Biochemist: The target is a Sel1 repeat family protein from Caballeronia sordidicola: MQIGIDKHPALRVTYALSLFAGTGGDSDSELANRILIDVLKDENAQDKLKGLSAAALGDSARLGRGEALDVELAKARYEMAFGFGHREAAQTLALYWENRWGCTASGDSVPNRAIAQKWYKRCGENNQKILQTASPIAS

The starting binder is a nanobody, numbered sequentially rather than by an antibody scheme: DVQLQESGGGLVQAGGSLRLSCAASGSISSFQTLGWWRQAPGKEREFVARINKFGDIDLADSVKGRFTISIDSAENTLALQMNRLKPEDTAVYYCFAIEYTRYWGQGTQVTVSS

The two are predicted to dock like this:
Amino acid sequence: MQIGIDKHPALRVTYALSLFAGTGGDSDSELANRILIDVLKDENAQDKLKGLSAAALGDSARLGRGEALDVELAKARYEMAFGFGHREAAQTLALYWENRWGCTASGDSVPNRAIAQKWYKRCGENNQKILQTASPIAS
Amino acid sequence: DVQLQESGGGLVQAGGSLRLSCAASGSISSFQTLGWWRQAPGKEREFVARINKFGDIDLADSVKGRFTISIDSAENTLALQMNRLKPEDTAVYYCFAIEYTRYWGQGTQVTVSS
């Protein structure tokens, strides 16, 4: 039932995320990234879906998933997700970005200080809670 | 499909100033992040400056206090004002833009003579 997928941004996002979870390797991740970029370009896609797409693309750039690792691109994509109101991506960004050095808040950005402190406290215990509550998008 | 074109490079004496510009084929204000990298001969590319859609500016430590990054919306260009230039600033300077992916310009040569 590919007929409706091109015109349904939510179905396209779900499909792209399933490609990351599958065993198809780099070519599936490249396809997922292209689909998510197309969602970001879609004027009819809701901000919530654009936020999810930008966050997933941030992960791809940060991890080198289906594309080359690019830290500045990852930062820009997570900032874009925040701009679309995707608060969970901002939590994920602060946790993953600062957790490259362990569970420490950097405190180097004034706009993120309160959010970073909340996530620093959650690092060991609330990561598992956040992952559980994020299961609704786990496909 | 985004094209970036740098201009304003050249030869300048140490202590002098130079202003680089980067023109984009699309609206410069639509990009999430704009910035400059440079590459000196035999060296890896080095971050110089970036500005994001929120107006946040980040500069490399080596250029803080000497370089200024800005957007000219009327001219649809990104600019890099380089003051108190040193021979160590000699490099090819690349403009970059991030919309959903990263785009690079072709580069402009800056040569600082003693």
């Amino acid at each position: 039932m590919q007929i409706g997928i091109d015109k349904h941004p939510a179905l396209r996002v779900t499909y792209a995320l399933s490609l990351f979870a599958g065993t198809g390797g780099d070519s599936d991740s490249e396809l997922a990234n292209r689909i998510l970029i197309d969602v970001l370009k879609d004027e009819n896609a809701q901000d919530k879906l654009k936020g999810l797409s930008a966050a997933a693309l941030g992960d791809s750039a940060r991890l080198g998933r289906g594309e080359a690792l690019d830290v500045e691109l990852a930062k820009a994509r997570y900032e874009m997700a925040f701009g679309f109101g995707h608060r969970e991506a901002a939590q994920t960004l602060a946790l993953y970005w600062e957790n490259r050095w362990g569970c420490t808040a950097s405190g180097d950005s004034v706009p993120n200080r309160a959010i970073a402190q909340k996530w620093y406290k959650r690092c060991g215990e609330n990561n598992q809670k956040i992952l559980q509550t994020a299961s609704p998008i786990a496909s | 499909d985004v094209q970036l074109q740098e201009s304003g490079g050249g030869l300048v004496q140490a202590g002098g100033s130079l202003r680089l510009s980067c023109a984009a084929s699309g609206s410069i204000s639509s990009f999430q992040t704009l910035g400059w990298w440079r590459q000196a001969p035999g060296k890896e590319r080095e971050f110089v400056a970036r500005i994001n859609k929120f107006g946040d500016i980040d500069l490399a430590d080596s250029v803080k206090g000497r370089f200024t990054i800005s957007i000219d919306s009327a001219e649809n260009t990104l600019a890099l004002q380089m003051n108190r230039l040193k021979p160590e600033d000699t490099a090819v300077y690349y403009c970059f833009a991030i919309e959903y992916t990263r785009y690079w310009g072709q580069g402009t040569q800056v040569t600082v003579s003693s």

Where does it sit?

Structural biologist: On a mostly helical surface, where the target's hydrophobic I37, L40, L73, A76, M80 and F82 mingle with acidic D70, E72 and E79 and basic K41. All structures and shifts in binding described here are predictions, with no measurement behind them.

Biochemist: What does Y100D do in CDR3?

Structural biologist: Y100 lies against the target's I37, L40, K41 and M80, with a backbone hydrogen bond to R77. The change is predicted to be harmful. Aspartate keeps that bond and forms a salt bridge with K41, but loses the hydrophobic contacts, which probably matter more.

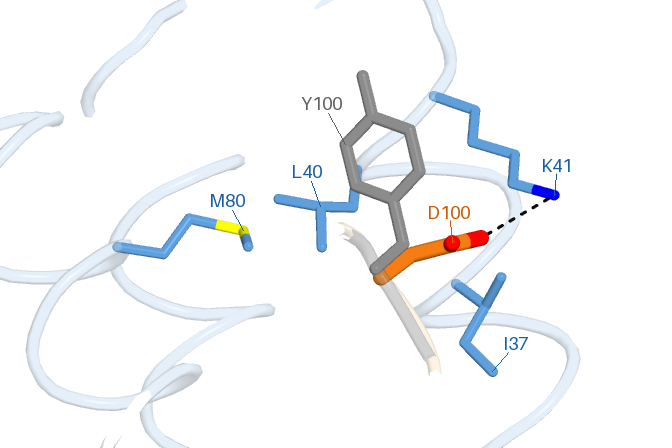
Y100D, with the old binder overlaid on the new pose: old side chain gray, new orange, and target I37, L40, K41 and M80 blue. In every panel, a dashed line is a polar contact in that particular model; the description keeps to bonds found in a majority of the models.

Biochemist: And T101I, next door?

Structural biologist: T101 only grazes the target's I37, L73 and R77. The predicted effect is neutral, so threonine stays. Isoleucine apparently reaches them no better, although binder D58 gains contact with target I115.

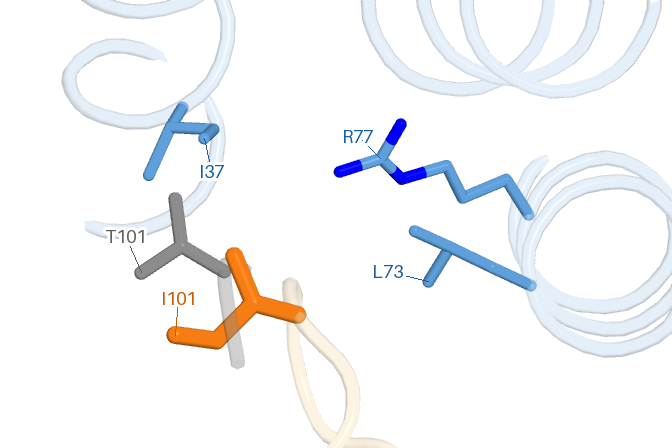
T101I beside target I37, L73 and R77.

Biochemist: What about I98H/E99Y?

Structural biologist: I98 rests on the target's L73 and A76, while E99 hardly reaches M80. This candidate ranks lower. Histidine adds contact with target E72, the new tyrosine stays peripheral, and binder Y100 loses M80. A polar ring may suit that hydrophobic spot poorly, but neither change is isolated.

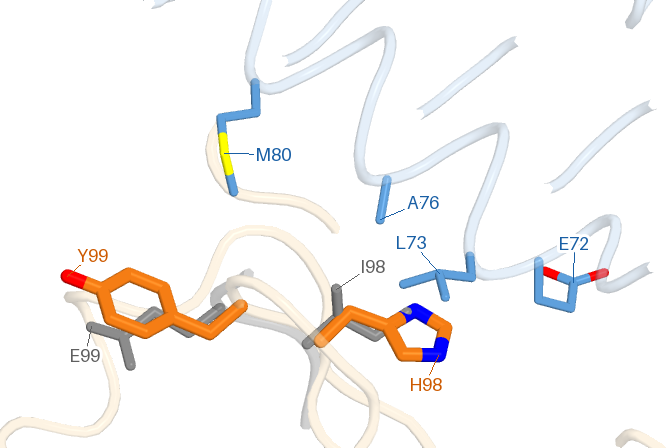
I98H/E99Y with target E72, L73, A76 and M80, the old binder overlaid on the new pose.

Biochemist: How does Q32P fare in CDR1?

Structural biologist: Q32 lies across the target's A76, E79 and M80. The candidate is predicted to bind worse. Proline merely brushes M80, probably being too short to cover that stretch of helix.

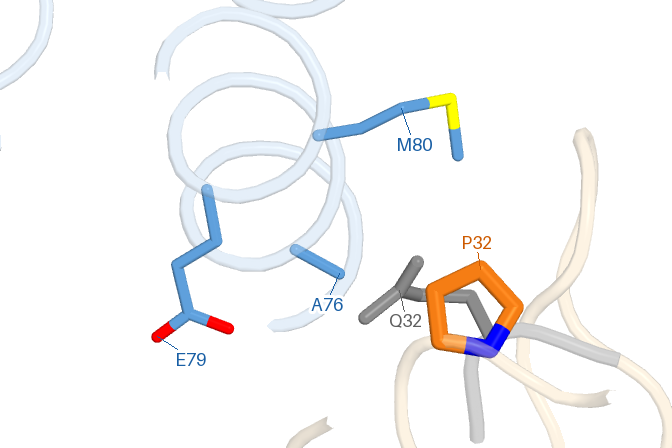
Q32P near target A76, E79 and M80.

Biochemist: And Y100R?

Structural biologist: The tyrosine again starts against target I37, L40, K41 and M80. The predicted effect is negative. Arginine keeps the backbone bond and most of the packing, but loses M80 and puts positive charge near K41, which likely repels it.

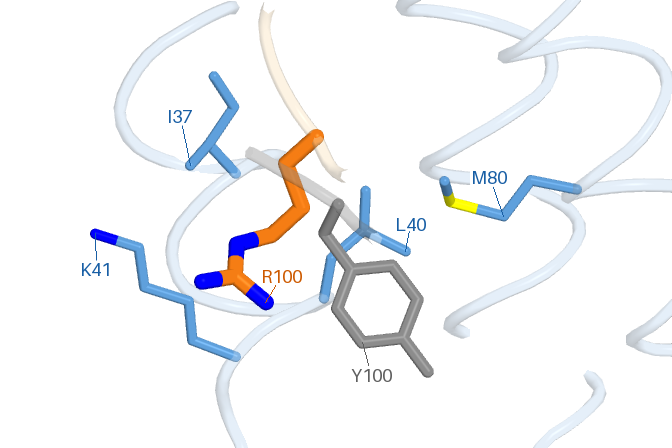
Y100R among target I37, L40, K41 and M80.

Biochemist: What happens with D58N/R102K?

Structural biologist: D58 in CDR2 has no lasting target contact, and R102 in CDR3 forms a salt bridge with target D70. The pair is predicted to be beneficial and gives the new working design. Lysine preserves the bridge, while asparagine meets the target's W97 and I115 and hydrogen-bonds to N112. Shedding a charge may help it settle against hydrophobic side chains, though either change could contribute.

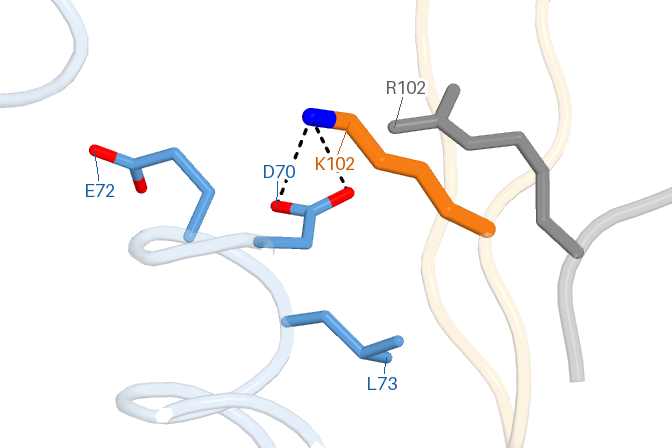
R102K with target D70, E72 and L73.

Biochemist: From there, what does Y100K do?

Structural biologist: Y100 still covers target I37, L40, K41 and M80 and bonds to R77. This candidate ranks far lower. Lysine retains only L40 and K41, and binder R50 now sits near the like-charged target K75. A charged group seems a poor substitute on this largely hydrophobic patch.

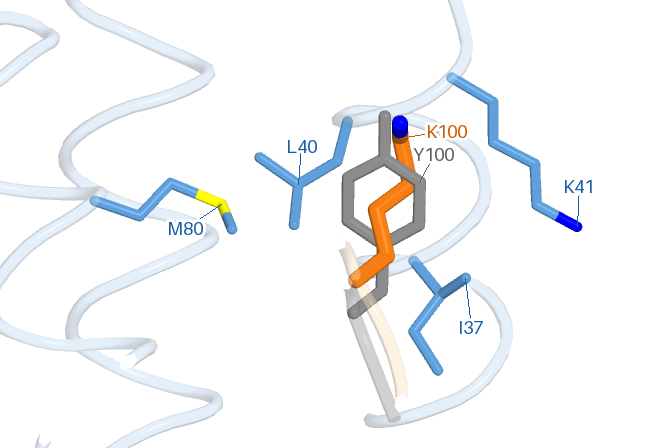
Y100K among target I37, L40, K41 and M80.

Biochemist: And N58V?

Structural biologist: N58 touches the target's W97 and I115 and bonds to N112. The change is predicted to be harmless, but is not carried forward. Valine keeps the packing without the hydrogen bond, suggesting that the bond is dispensable. Binder F54 also gains target G83.

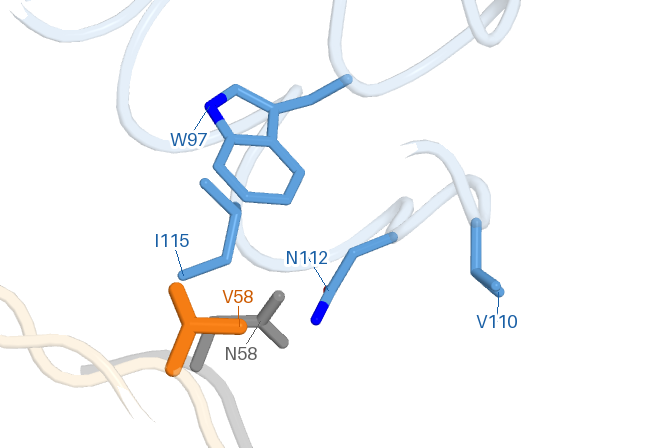
N58V beside target W97, V110, N112 and I115.

Biochemist: What about Y100V?

Structural biologist: It removes the ring lying on target I37, L40, K41 and M80. The candidate ranks about the same, so tyrosine stays. Valine holds I37, L40 and the backbone bond to R77, while binder F47 picks up target D108. Apparently a small hydrophobic side chain can do the job.

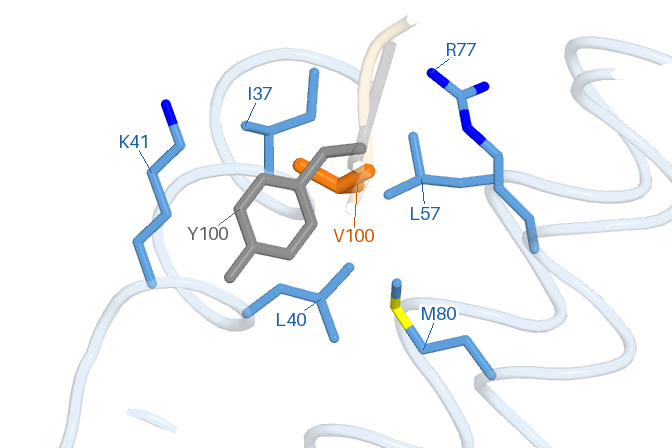
Y100V with target I37, L40, K41, L57, R77 and M80.

Biochemist: How does T101Y turn out?

Structural biologist: The threonine still just skims target I37, L73 and R77. This candidate is predicted to bind better and becomes the working design. Tyrosine settles against I37, plausibly spanning a gap that threonine and isoleucine cannot.

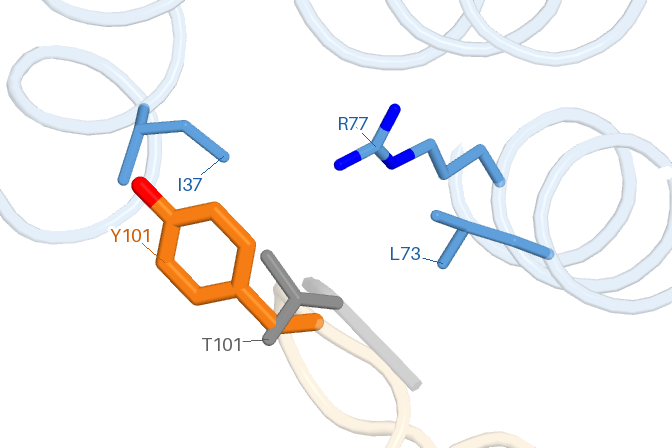
T101Y near target I37, L73 and R77.

Biochemist: And T33P/Y101Q?

Structural biologist: T33 in CDR1 hydrogen-bonds to target E79, and Y101 leans on target I37. Together the changes are predicted to be deleterious. Proline trades the bond for contact with target A76, and glutamine makes only glancing contacts. Binder Q32 leaves target A76 and M80 and bonds to E79, while binder F47 and R50 gain target V110 and W97, respectively. Lost hydrophobic packing may be the cost, but I cannot assign it to one change.

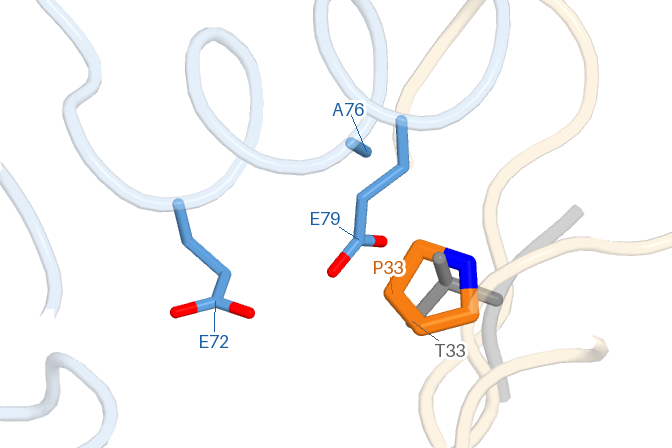
T33P with target E72, A76 and E79.

Biochemist: What does F96P/Y100D do?

Structural biologist: F96 in CDR3 contacts target E72, and Y100 here touches target I37, L40 and K41 and bonds to R77. The predicted effect is strongly negative. The nanobody adopts a different pose, with no stable contact from proline and only a salt bridge to K41 from aspartate. Proline may distort the base of the loop, compounding a change already unfavorable alone.

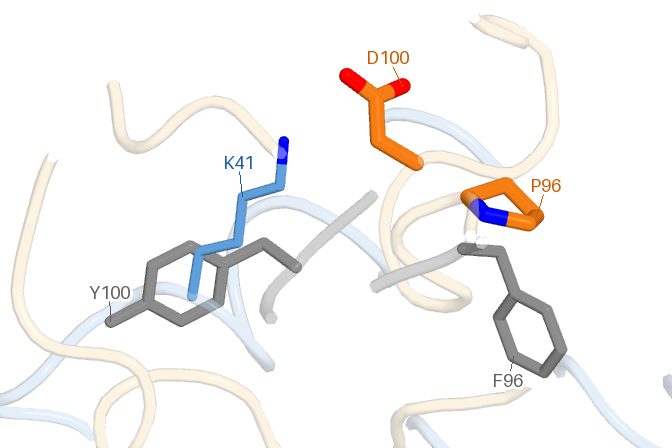
F96P/Y100D with target K41, the old binder overlaid on the new pose.

Biochemist: And Y101G?

Structural biologist: Y101 rests against target I37. The candidate is predicted to bind worse. Glycine loses that contact and scarcely reaches target L73, supporting the idea that the ring supplies useful packing. Binder R50 also comes against target K75.

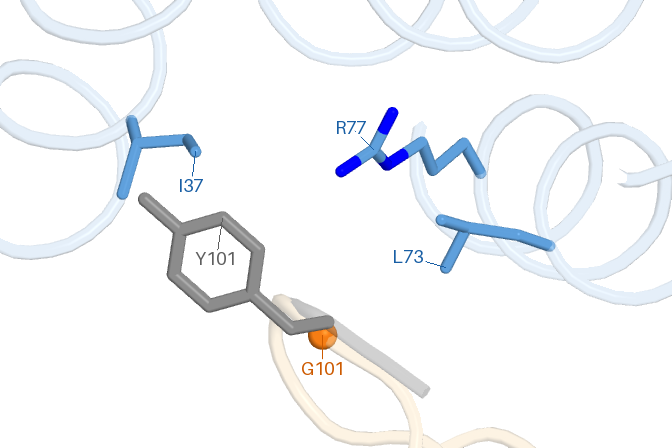
Y101G beside target I37, L73 and R77.

Biochemist: What about N52K/I98F?

Structural biologist: N52 in CDR2 touches and hydrogen-bonds to target E79, while I98 sits on target E72, L73 and A76. This candidate ranks far lower. It cannot be placed reliably on the target, so there are no contacts to explain why. Crowding by the larger side chains is only a guess.

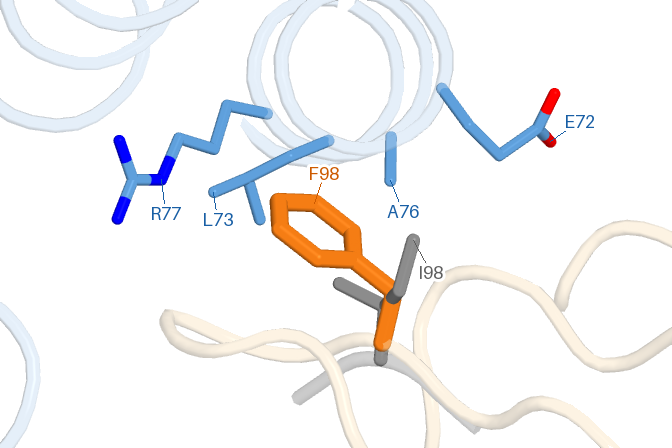
I98F with target E72, L73, A76 and R77, the variant overlaid on the earlier design's pose.

Biochemist: And T33A?

Structural biologist: T33 hydrogen-bonds to target E79. The change is predicted to be helpful and enters the working design. Alanine loses the bond and only brushes target A76 and E79, so the contacts do not account for the gain.

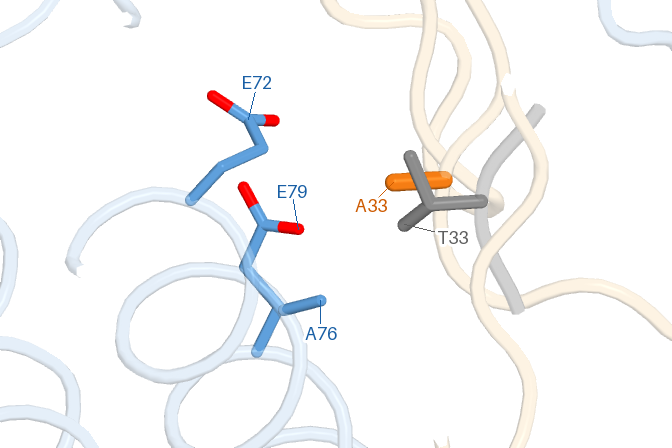
T33A near target E72, A76 and E79.

Biochemist: Which design ranks highest overall?

Structural biologist: The one carrying T33A/D58N/T101Y/R102K: DVQLQESGGGLVQAGGSLRLSCAASGSISSFQALGWWRQAPGKEREFVARINKFGDINLADSVKGRFTISIDSAENTLALQMNRLKPEDTAVYYCFAIEYYKYWGQGTQVTVSS

It is predicted to bind far better than the starting nanobody, and its interface is modelled with confidence.

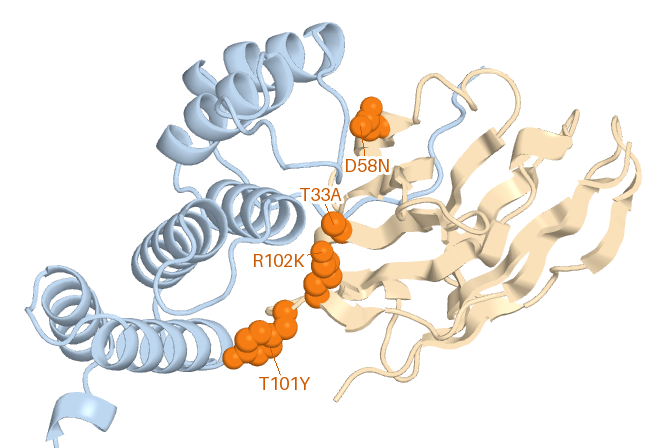
The whole final complex, target pale blue and binder pale orange, with side chains that differ from the start as orange spheres.

Biochemist: So what does this target want from a binder?

Structural biologist: The predictions favor hydrophobic coverage of its helices by CDR3: tyrosine or valine at binder position 100 against target I37 and L40, tyrosine at 101 reaching I37, and probably isoleucine at 98 over L73 and A76. In CDR1, they favor glutamine at 32 across target A76, E79 and M80, with a small alanine at 33. Uncharged asparagine or valine suits position 58, beside target W97 and I115.

Polar contacts surround that packing. Binder K102 pairs with target D70, binder R50 with target E72 and E79, and binder D56 with target K118 and R122, while binder N52 hydrogen-bonds to E79. Among the binder's aromatics, F54 covers target E79, F82, G83 and W119, F96 meets target E72, and framework W37 and F47 meet target D108. None of these is changed alone, so their importance is inferred from the modelled interface.

The predictions disfavor either charge at binder position 100, even when it makes a salt bridge, as well as proline at 32 and glycine at 101. They also count against proline at 33 or 96, lysine at 52 and rings at 98, though only as parts of paired changes.